Client: The target is a four helix bundle protein from Chloroflexota: MAKVRRFEELVCWQKARQLANVVHGLTSHPNFARDYKLRGQIQSAAGSAMHNIAEGGDAGTEAEFVRFLKIARRSCSEVQSQLYLALDLKYITEAELKPAYHLDDEVKRLINGLIADLQNDNQAGHSTKQTRELPASYPTTDHSSDSNETSDH

The starting minibinder is: DEAAYRERAIEVARELRRALGKDAYVYYPPGGDEDSDDFMLSLTLSPNNILIFDVPALAKSPDAEVAFIRDGRLESRTAEELLAELERLLARR

Structure prediction before any mutation:
């Protein structure tokens, strides 16, 4: 039985995990914490991004992987929208919004790159069998994190 | 002098961007570009070790408080303290 990869090795999962922690920190501000509905919605959206990447990584097929990644990407967009609402309600400052928004945008970029690589790999498998390995955007070791950010949007 | 500080902060950020290559992600706000000093920098030092900060905030003044992300936590330091950390990081590259 081939175990191609573990979801913990996915860069987009690692970044989504970081995002979920940032969101939980932001929602701990007293005024934010008292808004049970928005706190619950943004925490759920950030968790959904992280969780769906993990489920996709263990799904067993590339088609299922892409489906979960698209759900995770939508959840990232929900977080970004909810961050603006939190700013407008003055639960967070612009200085706090910017790095969180940027991290979320990075997760979306990484998800997009991974989807593109999975779809290209699937297309190549149909037509030519040029490669069967996943894109170098997956982190595995130091050289993966240092030298090759090859994922595309 | 604040002008010297600002130039130092921007240069360190740009040197880190160059040094990390693809492990640095840059976000430009609407209307910005790479000729602008107005960008956010995300540094991936290891799978669970990231640093995300706003370059204008870092460069504003040494006493300014800067909110940034380190390892999934939103932290705040004075700009001079954060810059000193970035300089040490750059020196190890």

Consultant: All structures and binding outcomes here are computed predictions, not measurements.

Client: The first round is Tyr25Lys. On the binder's first strand, Tyr25 lies against target His102, Glu106 and Arg109 and hydrogen-bonds to Asp105. Can the variant out-bind the starting design, our template?

Consultant: No, it is predicted to fall far short. Lysine finds no steady contact, and the binder shifts. The broad ring probably supplies packing that a flexible, charged chain cannot.

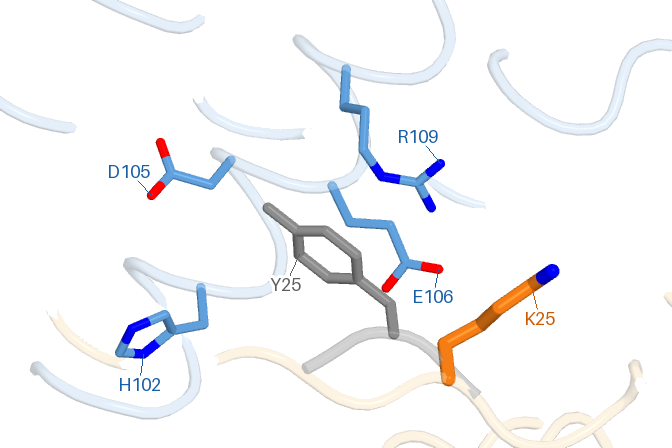
Tyr25Lys beside target His102, Asp105, Glu106 and Arg109, with the old side chain gray, the new one orange and target residues blue. Each close-up shows one of several predicted models, with close polar atoms joined by dashes; a bond that most other predictions lack is treated as absent in the text.

Client: Next is Glu15Gln+Ile52Phe+Ala67Ser. Binder Glu15, in the first helix, has no steady contact; Ile52, on strand three, touches target Pro99, His102 and Leu103; Ala67, on strand four, touches target Ala95. Would these edits make binding worse or better?

Consultant: Much worse, by prediction, with no reliable bound arrangement. Phenylalanine may crowd the interface, but the edits' effects cannot be separated.

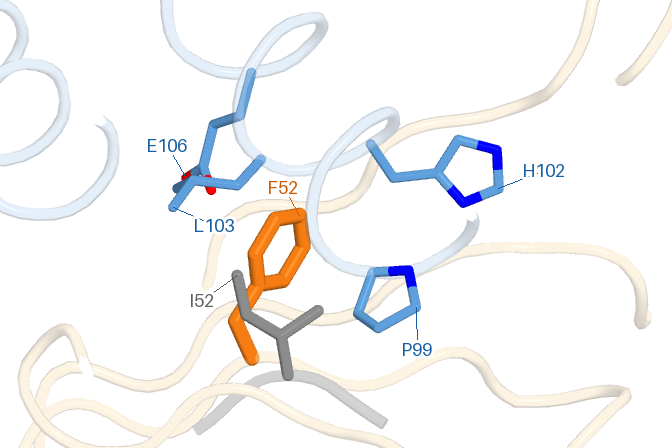
Ile52Phe with target Pro99, His102, Leu103 and Glu106.

Client: Binder Ile50, on strand three, rests against target Lys15, Gln18 and Leu103. Is binding gained or reduced with Ile50His?

Consultant: Reduced, in the model. Histidine hydrogen-bonds to target Lys15 but leaves Leu103, and binder Tyr25 and Ile52 slip off target His102. Accommodating the ring seems to displace the sheet.

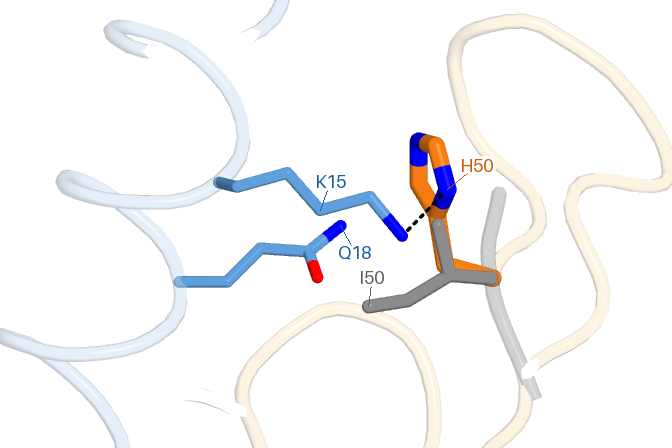
Ile50His with target Lys15 and Gln18.

Client: Binder Met40, on strand two, lies across target Lys98, Pro99 and His102. Does Met40Asn bind more tightly than the template?

Consultant: No, far less tightly, as modelled. Asparagine reaches only target His102, forming a hydrogen bond, while binder Tyr25 and Ile52 lose that histidine. Methionine's long nonpolar chain probably covers this patch better.

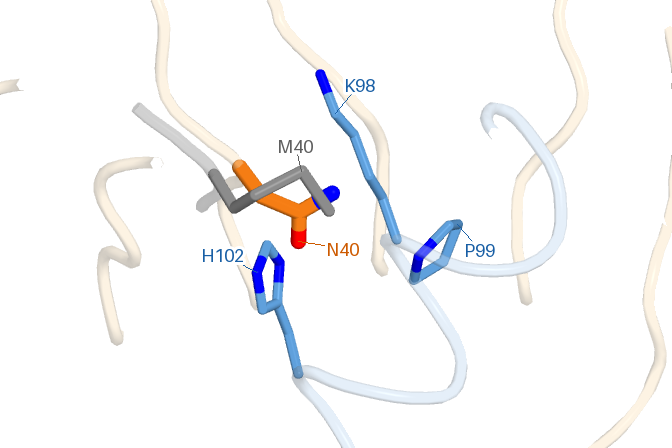
Met40Asn with target Lys98, Pro99 and His102.

Client: Binder Gly72 sits in a loop, its backbone hydrogen-bonded to target Gln18 and Val22. Can Gly72His out-bind the template?

Consultant: No, its predicted binding falls short. Histidine leans on target Gln18 and Asn21, but both backbone bonds disappear. Glycine likely lets the loop approach closely enough to make them.

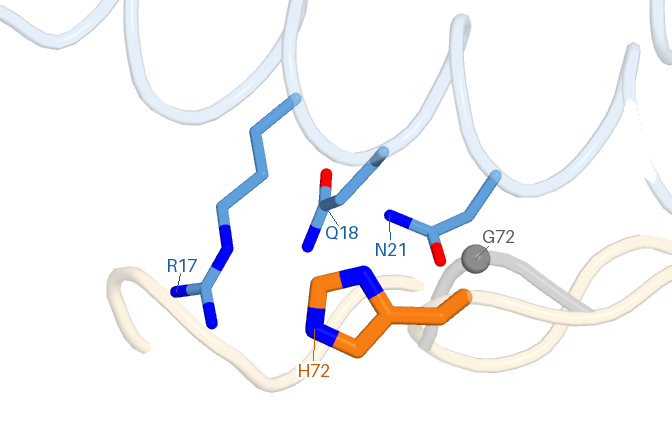
Gly72His with target Arg17, Gln18 and Asn21.

Client: Would Tyr25Arg, replacing the ring that meets target His102, Asp105, Glu106 and Arg109, make binding worse or better?

Consultant: Far worse, the predictions say. Arginine only grazes target Glu106, and binder Ile52 loses target His102. As with lysine, positive charge apparently cannot replace the ring, despite the acidic residues nearby.

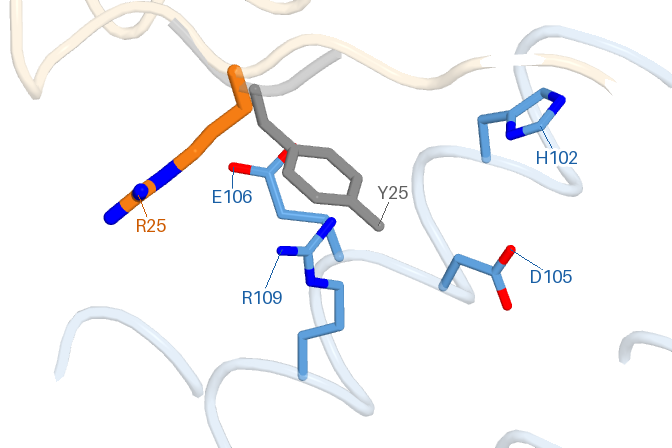
Tyr25Arg with target His102, Asp105, Glu106 and Arg109.

Client: Binder Ala67 touches only target Ala95. Is binding gained or reduced with Ala67Thr?

Consultant: Gained, by prediction, so this becomes the template. Threonine reaches both Ala95 and Glu96 on the target, and the binder resettles so that its Leu74 meets target Val22 and Leu26. The slightly larger side chain may fill spare room and encourage that hydrophobic packing.

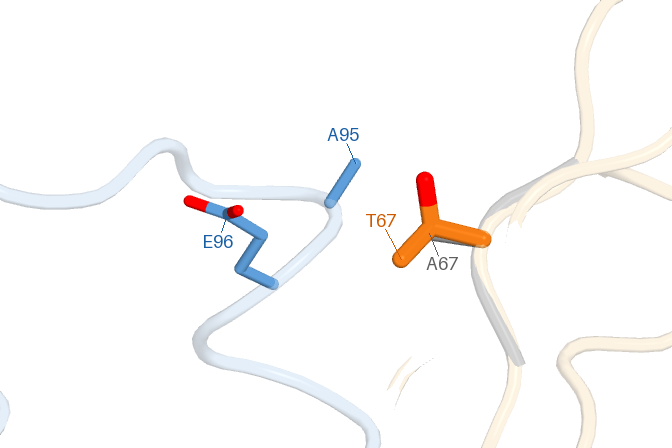
Ala67Thr with target Ala95 and Glu96.

Client: Ile50Thr replaces the isoleucine that started against target Lys15, Gln18 and Leu103. Does it bind more tightly than the new template?

Consultant: Yes, more tightly in the model, and it joins Ala67Thr in the template. Threonine stays against target Lys15 and hydrogen-bonds to it and Gln18, although binder Gly72 loses its bond to that glutamine. Unlike histidine, threonine is small and branched like isoleucine, which probably lets it serve these polar partners without crowding.

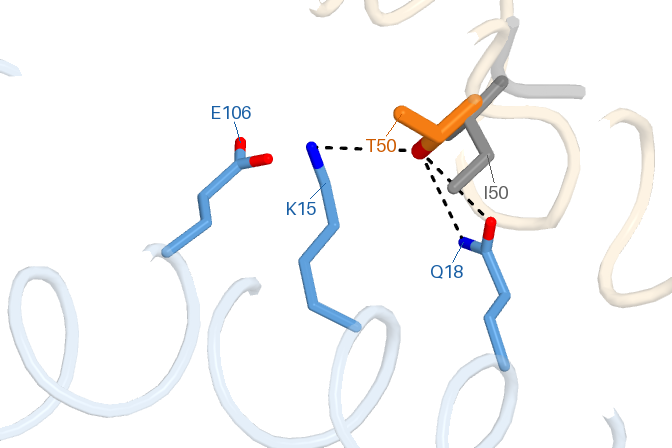
Ile50Thr with target Lys15, Gln18 and Glu106.

Client: Consider Tyr25Arg+Ile52Pro+Leu82Phe. Binder Tyr25 now touches target Glu106 and Arg109, Ile52 touches target Pro99 and Leu103, and Leu82, in the binder's third helix, has no steady contact. Can this out-bind the template?

Consultant: No, it is expected to fall far short, and no dependable complex emerges. Tyr25Arg is already harmful alone, and proline, lacking a backbone amide hydrogen, may disrupt the strand. Each edit's share is unknown.

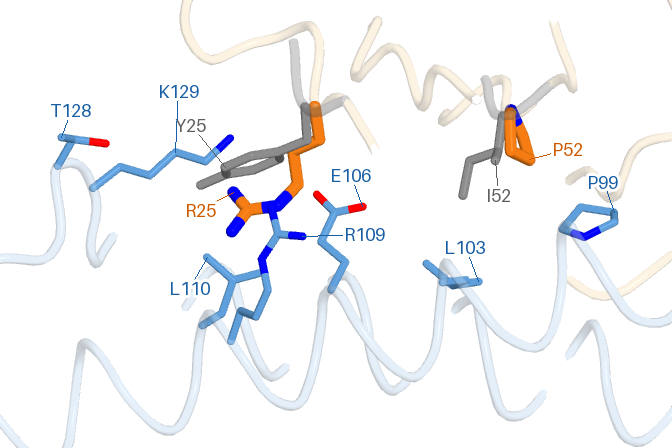
Tyr25Arg+Ile52Pro with target Pro99, Leu103, Glu106 and Arg109.

Client: Lys22Thr+Ser46Met+Arg92Tyr changes a loop, strand two and helix three, at positions with no steady target contact in the template. Would binding be worse or better?

Consultant: Worse, as computed. Binder Thr22 brushes target Ser127, Met46 brushes target Arg132 and Pro135, and Tyr92 finds no lasting partner. Binder Asn48 loses its hydrogen bond to target Arg17, and a backbone bond between binder Thr50 and target Gln18 goes. Those losses may explain the decline, though no single edit can be blamed.

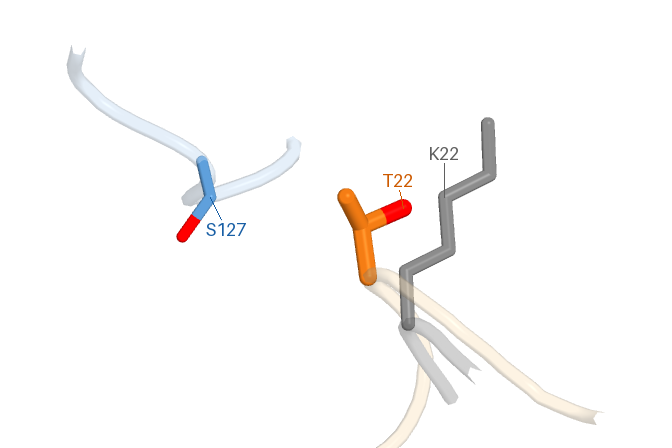
Lys22Thr with target Ser127.

Client: Binder Thr44, on strand two, touches and hydrogen-bonds to target Lys15. Is binding gained or reduced with Thr44Trp?

Consultant: Predicted binding is reduced. Tryptophan spreads over target Val11, Lys15 and Leu110 but gives up the hydrogen bond. Binder Pro47, Asn48 and Thr50 also lose contacts with target Gln14, Arg17 and Gln18, respectively. Its bulk seems to unsettle this polar network.

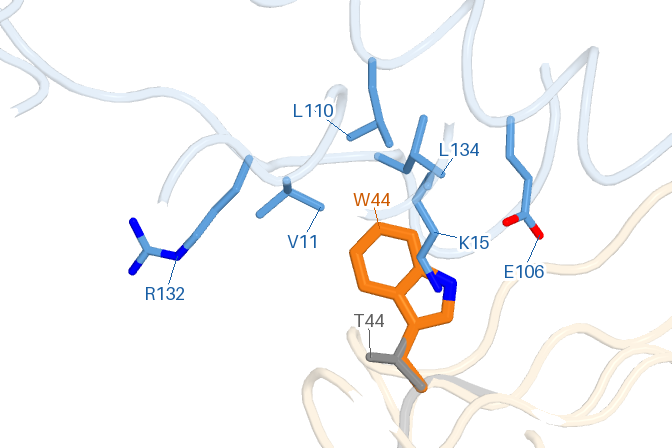
Thr44Trp with target Val11, Lys15 and Leu110.

Client: Binder Ser76, on strand five, has no steady partner on the target. Does Ser76Arg bind more tightly than the template?

Consultant: No, about as tightly in the model, so the template stays. Arginine forms a salt bridge with target Glu96, but the cost of shedding water and restraining a long side chain may cancel the benefit.

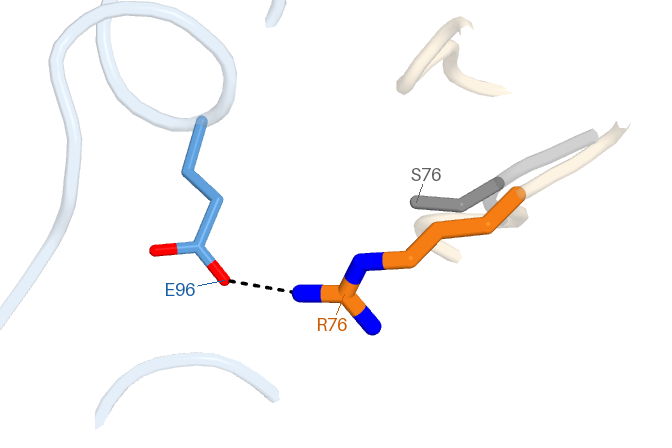
Ser76Arg with target Glu96.

Client: Now Tyr27Glu+Ile69His+Gly72Arg. Binder Tyr27, on strand one, touches target His102; Ile69, on strand four, sits against target Val22, Pro99 and Leu103; Gly72 bonds to the backbone of target Val22. Can this out-bind the template?

Consultant: No, it is predicted to fall far short, with no trustworthy placement on the target. Putting histidine on a hydrophobic patch and losing the loop glycine are plausible causes, but this round isolates neither.

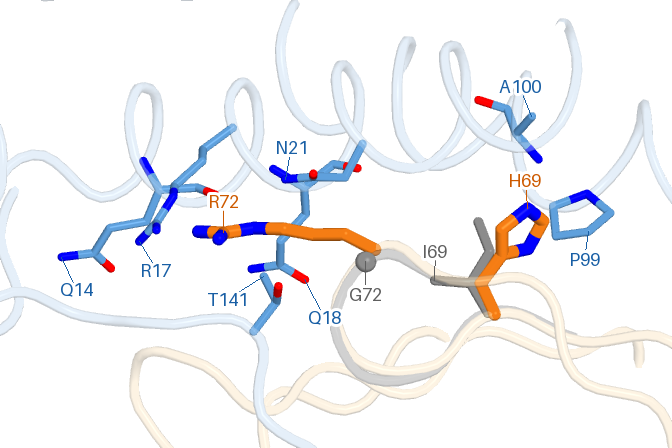
Ile69His+Gly72Arg with target Gln18, Asn21, Pro99 and Ala100.

Client: Take Tyr25Arg+Pro47Asp+Thr50Phe. Binder Tyr25 meets target Glu106 and Arg109; loop residue Pro47 touches target Gln14 and makes a backbone bond to Gln18; Thr50 bonds to target Lys15 and Gln18. Would binding be worse or better?

Consultant: Much worse, as modelled. Arginine skims target Glu106, aspartate holds nothing steadily, and phenylalanine touches target Lys15 and Gln18 without hydrogen bonds. Binder Thr44 and Asn48 lose their bonds too. The damaged polar network probably compounds the loss of tyrosine.

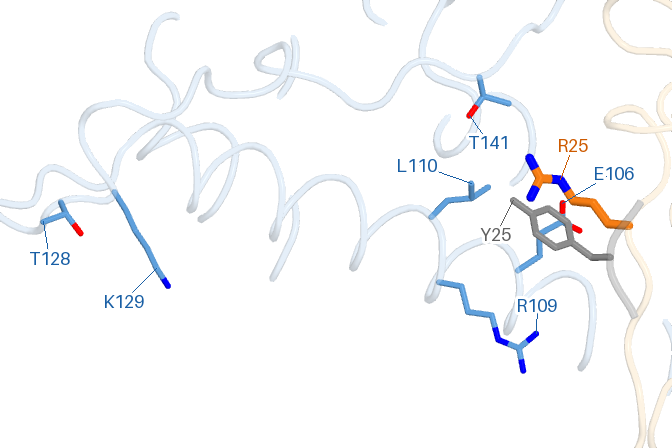
Tyr25Arg with target Glu106, Arg109 and Leu110.

Client: Tyr25Arg+Pro47Asp+Asn48Val replaces the same tyrosine and proline, plus the loop asparagine bonded to target Arg17. Is binding gained or reduced?

Consultant: Greatly reduced, by prediction. Binder Arg25 lies against target Arg109, where like charges probably repel. Aspartate scarcely reaches target Gln14; valine touches it and makes a backbone bond to target Gln18, but the Arg17 bond is gone. Tyr25Arg could account for much of this decline.

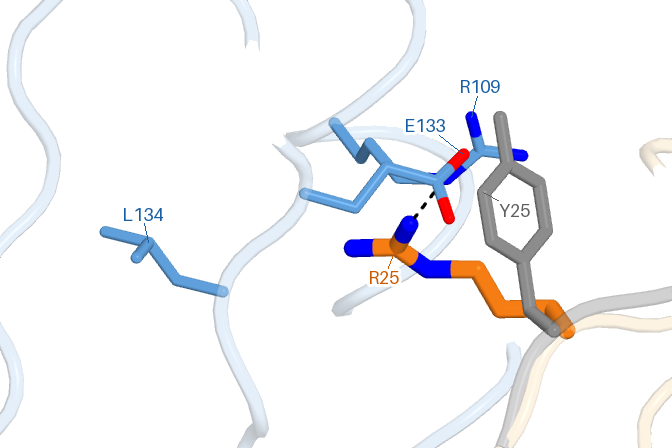
Tyr25Arg with target Arg109, Glu133 and Leu134.

Client: In Lys22Arg+Tyr27Gly+Ile52Val, binder Lys22 starts without steady contact, Tyr27 touches target His102, and Ile52 touches target Pro99 and Leu103. Does the variant bind more tightly than the template?

Consultant: Yes, more tightly as computed, and all three edits are kept. Binder Arg22 has no steady partner, Gly27 hardly reaches target His102, and Val52 rests on target Pro99 and His102. Binder Tyr25 gains packing against target His102 and Asp105, plus a backbone hydrogen bond with His102. Smaller neighbours may let it settle closer, though no edit can be credited alone.

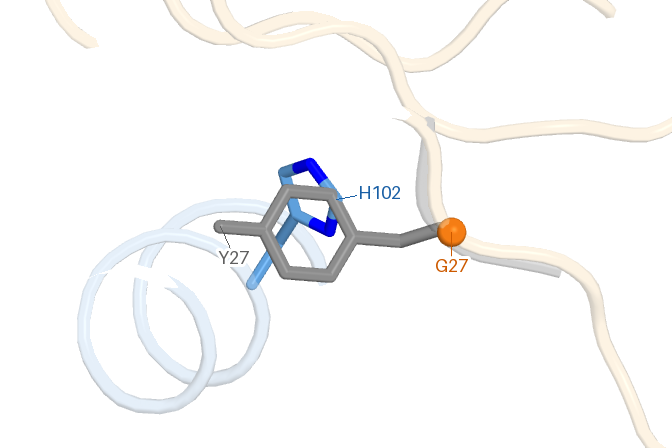
Tyr27Gly with target His102.

Client: Which design is best overall?

Consultant: The one carrying Lys22Arg+Tyr27Gly+Ile50Thr+Ile52Val+Ala67Thr, predicted to bind far better than the start, with a confidently modelled interface: DEAAYRERAIEVARELRRALGRDAYVGYPPGGDEDSDDFMLSLTLSPNNTLVFDVPALAKSPDAEVTFIRDGRLESRTAEELLAELERLLARR

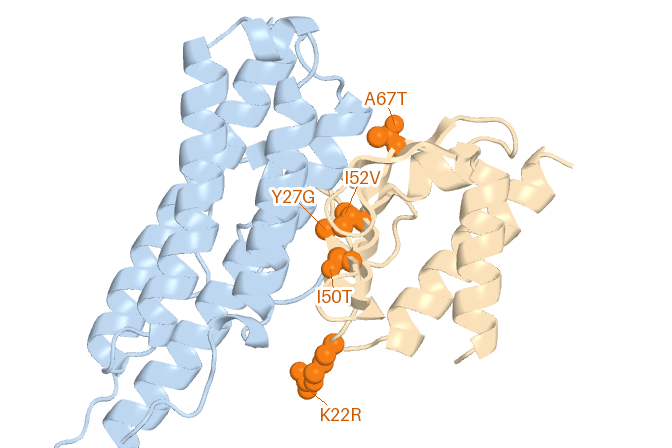
The final complex, with the target pale blue, the binder pale orange and side chains that differ from the start as orange spheres.

Client: What does this target want from a binder?

Consultant: The predictions favor a sheet fitted closely against its helices. They favor tyrosine at binder position 25, across target His102, Asp105, Glu106 and Arg109. Nonpolar binder residues Met40, Val52, Ile69 and Leu74 cover the patch around target Val22, Leu26, Pro99 and Leu103.

Near target Lys15, Arg17 and Gln18, they favor compact hydrogen-bonding residues like binder Thr44, Asn48 and Thr50. Binder Thr67 suits target Ala95 and Glu96, and binder Gly72 preserves a backbone bond to target Val22. Binder Ser42 and Asp54 pair with target Glu106 and Lys98, though no round tests them.

They disfavor lysine or arginine at binder position 25, a short polar residue at 40, bulky rings at 44 or 50, and large side chains at 72. A new hydrogen bond or salt bridge does not by itself improve predicted binding, so weigh each against the contacts it displaces.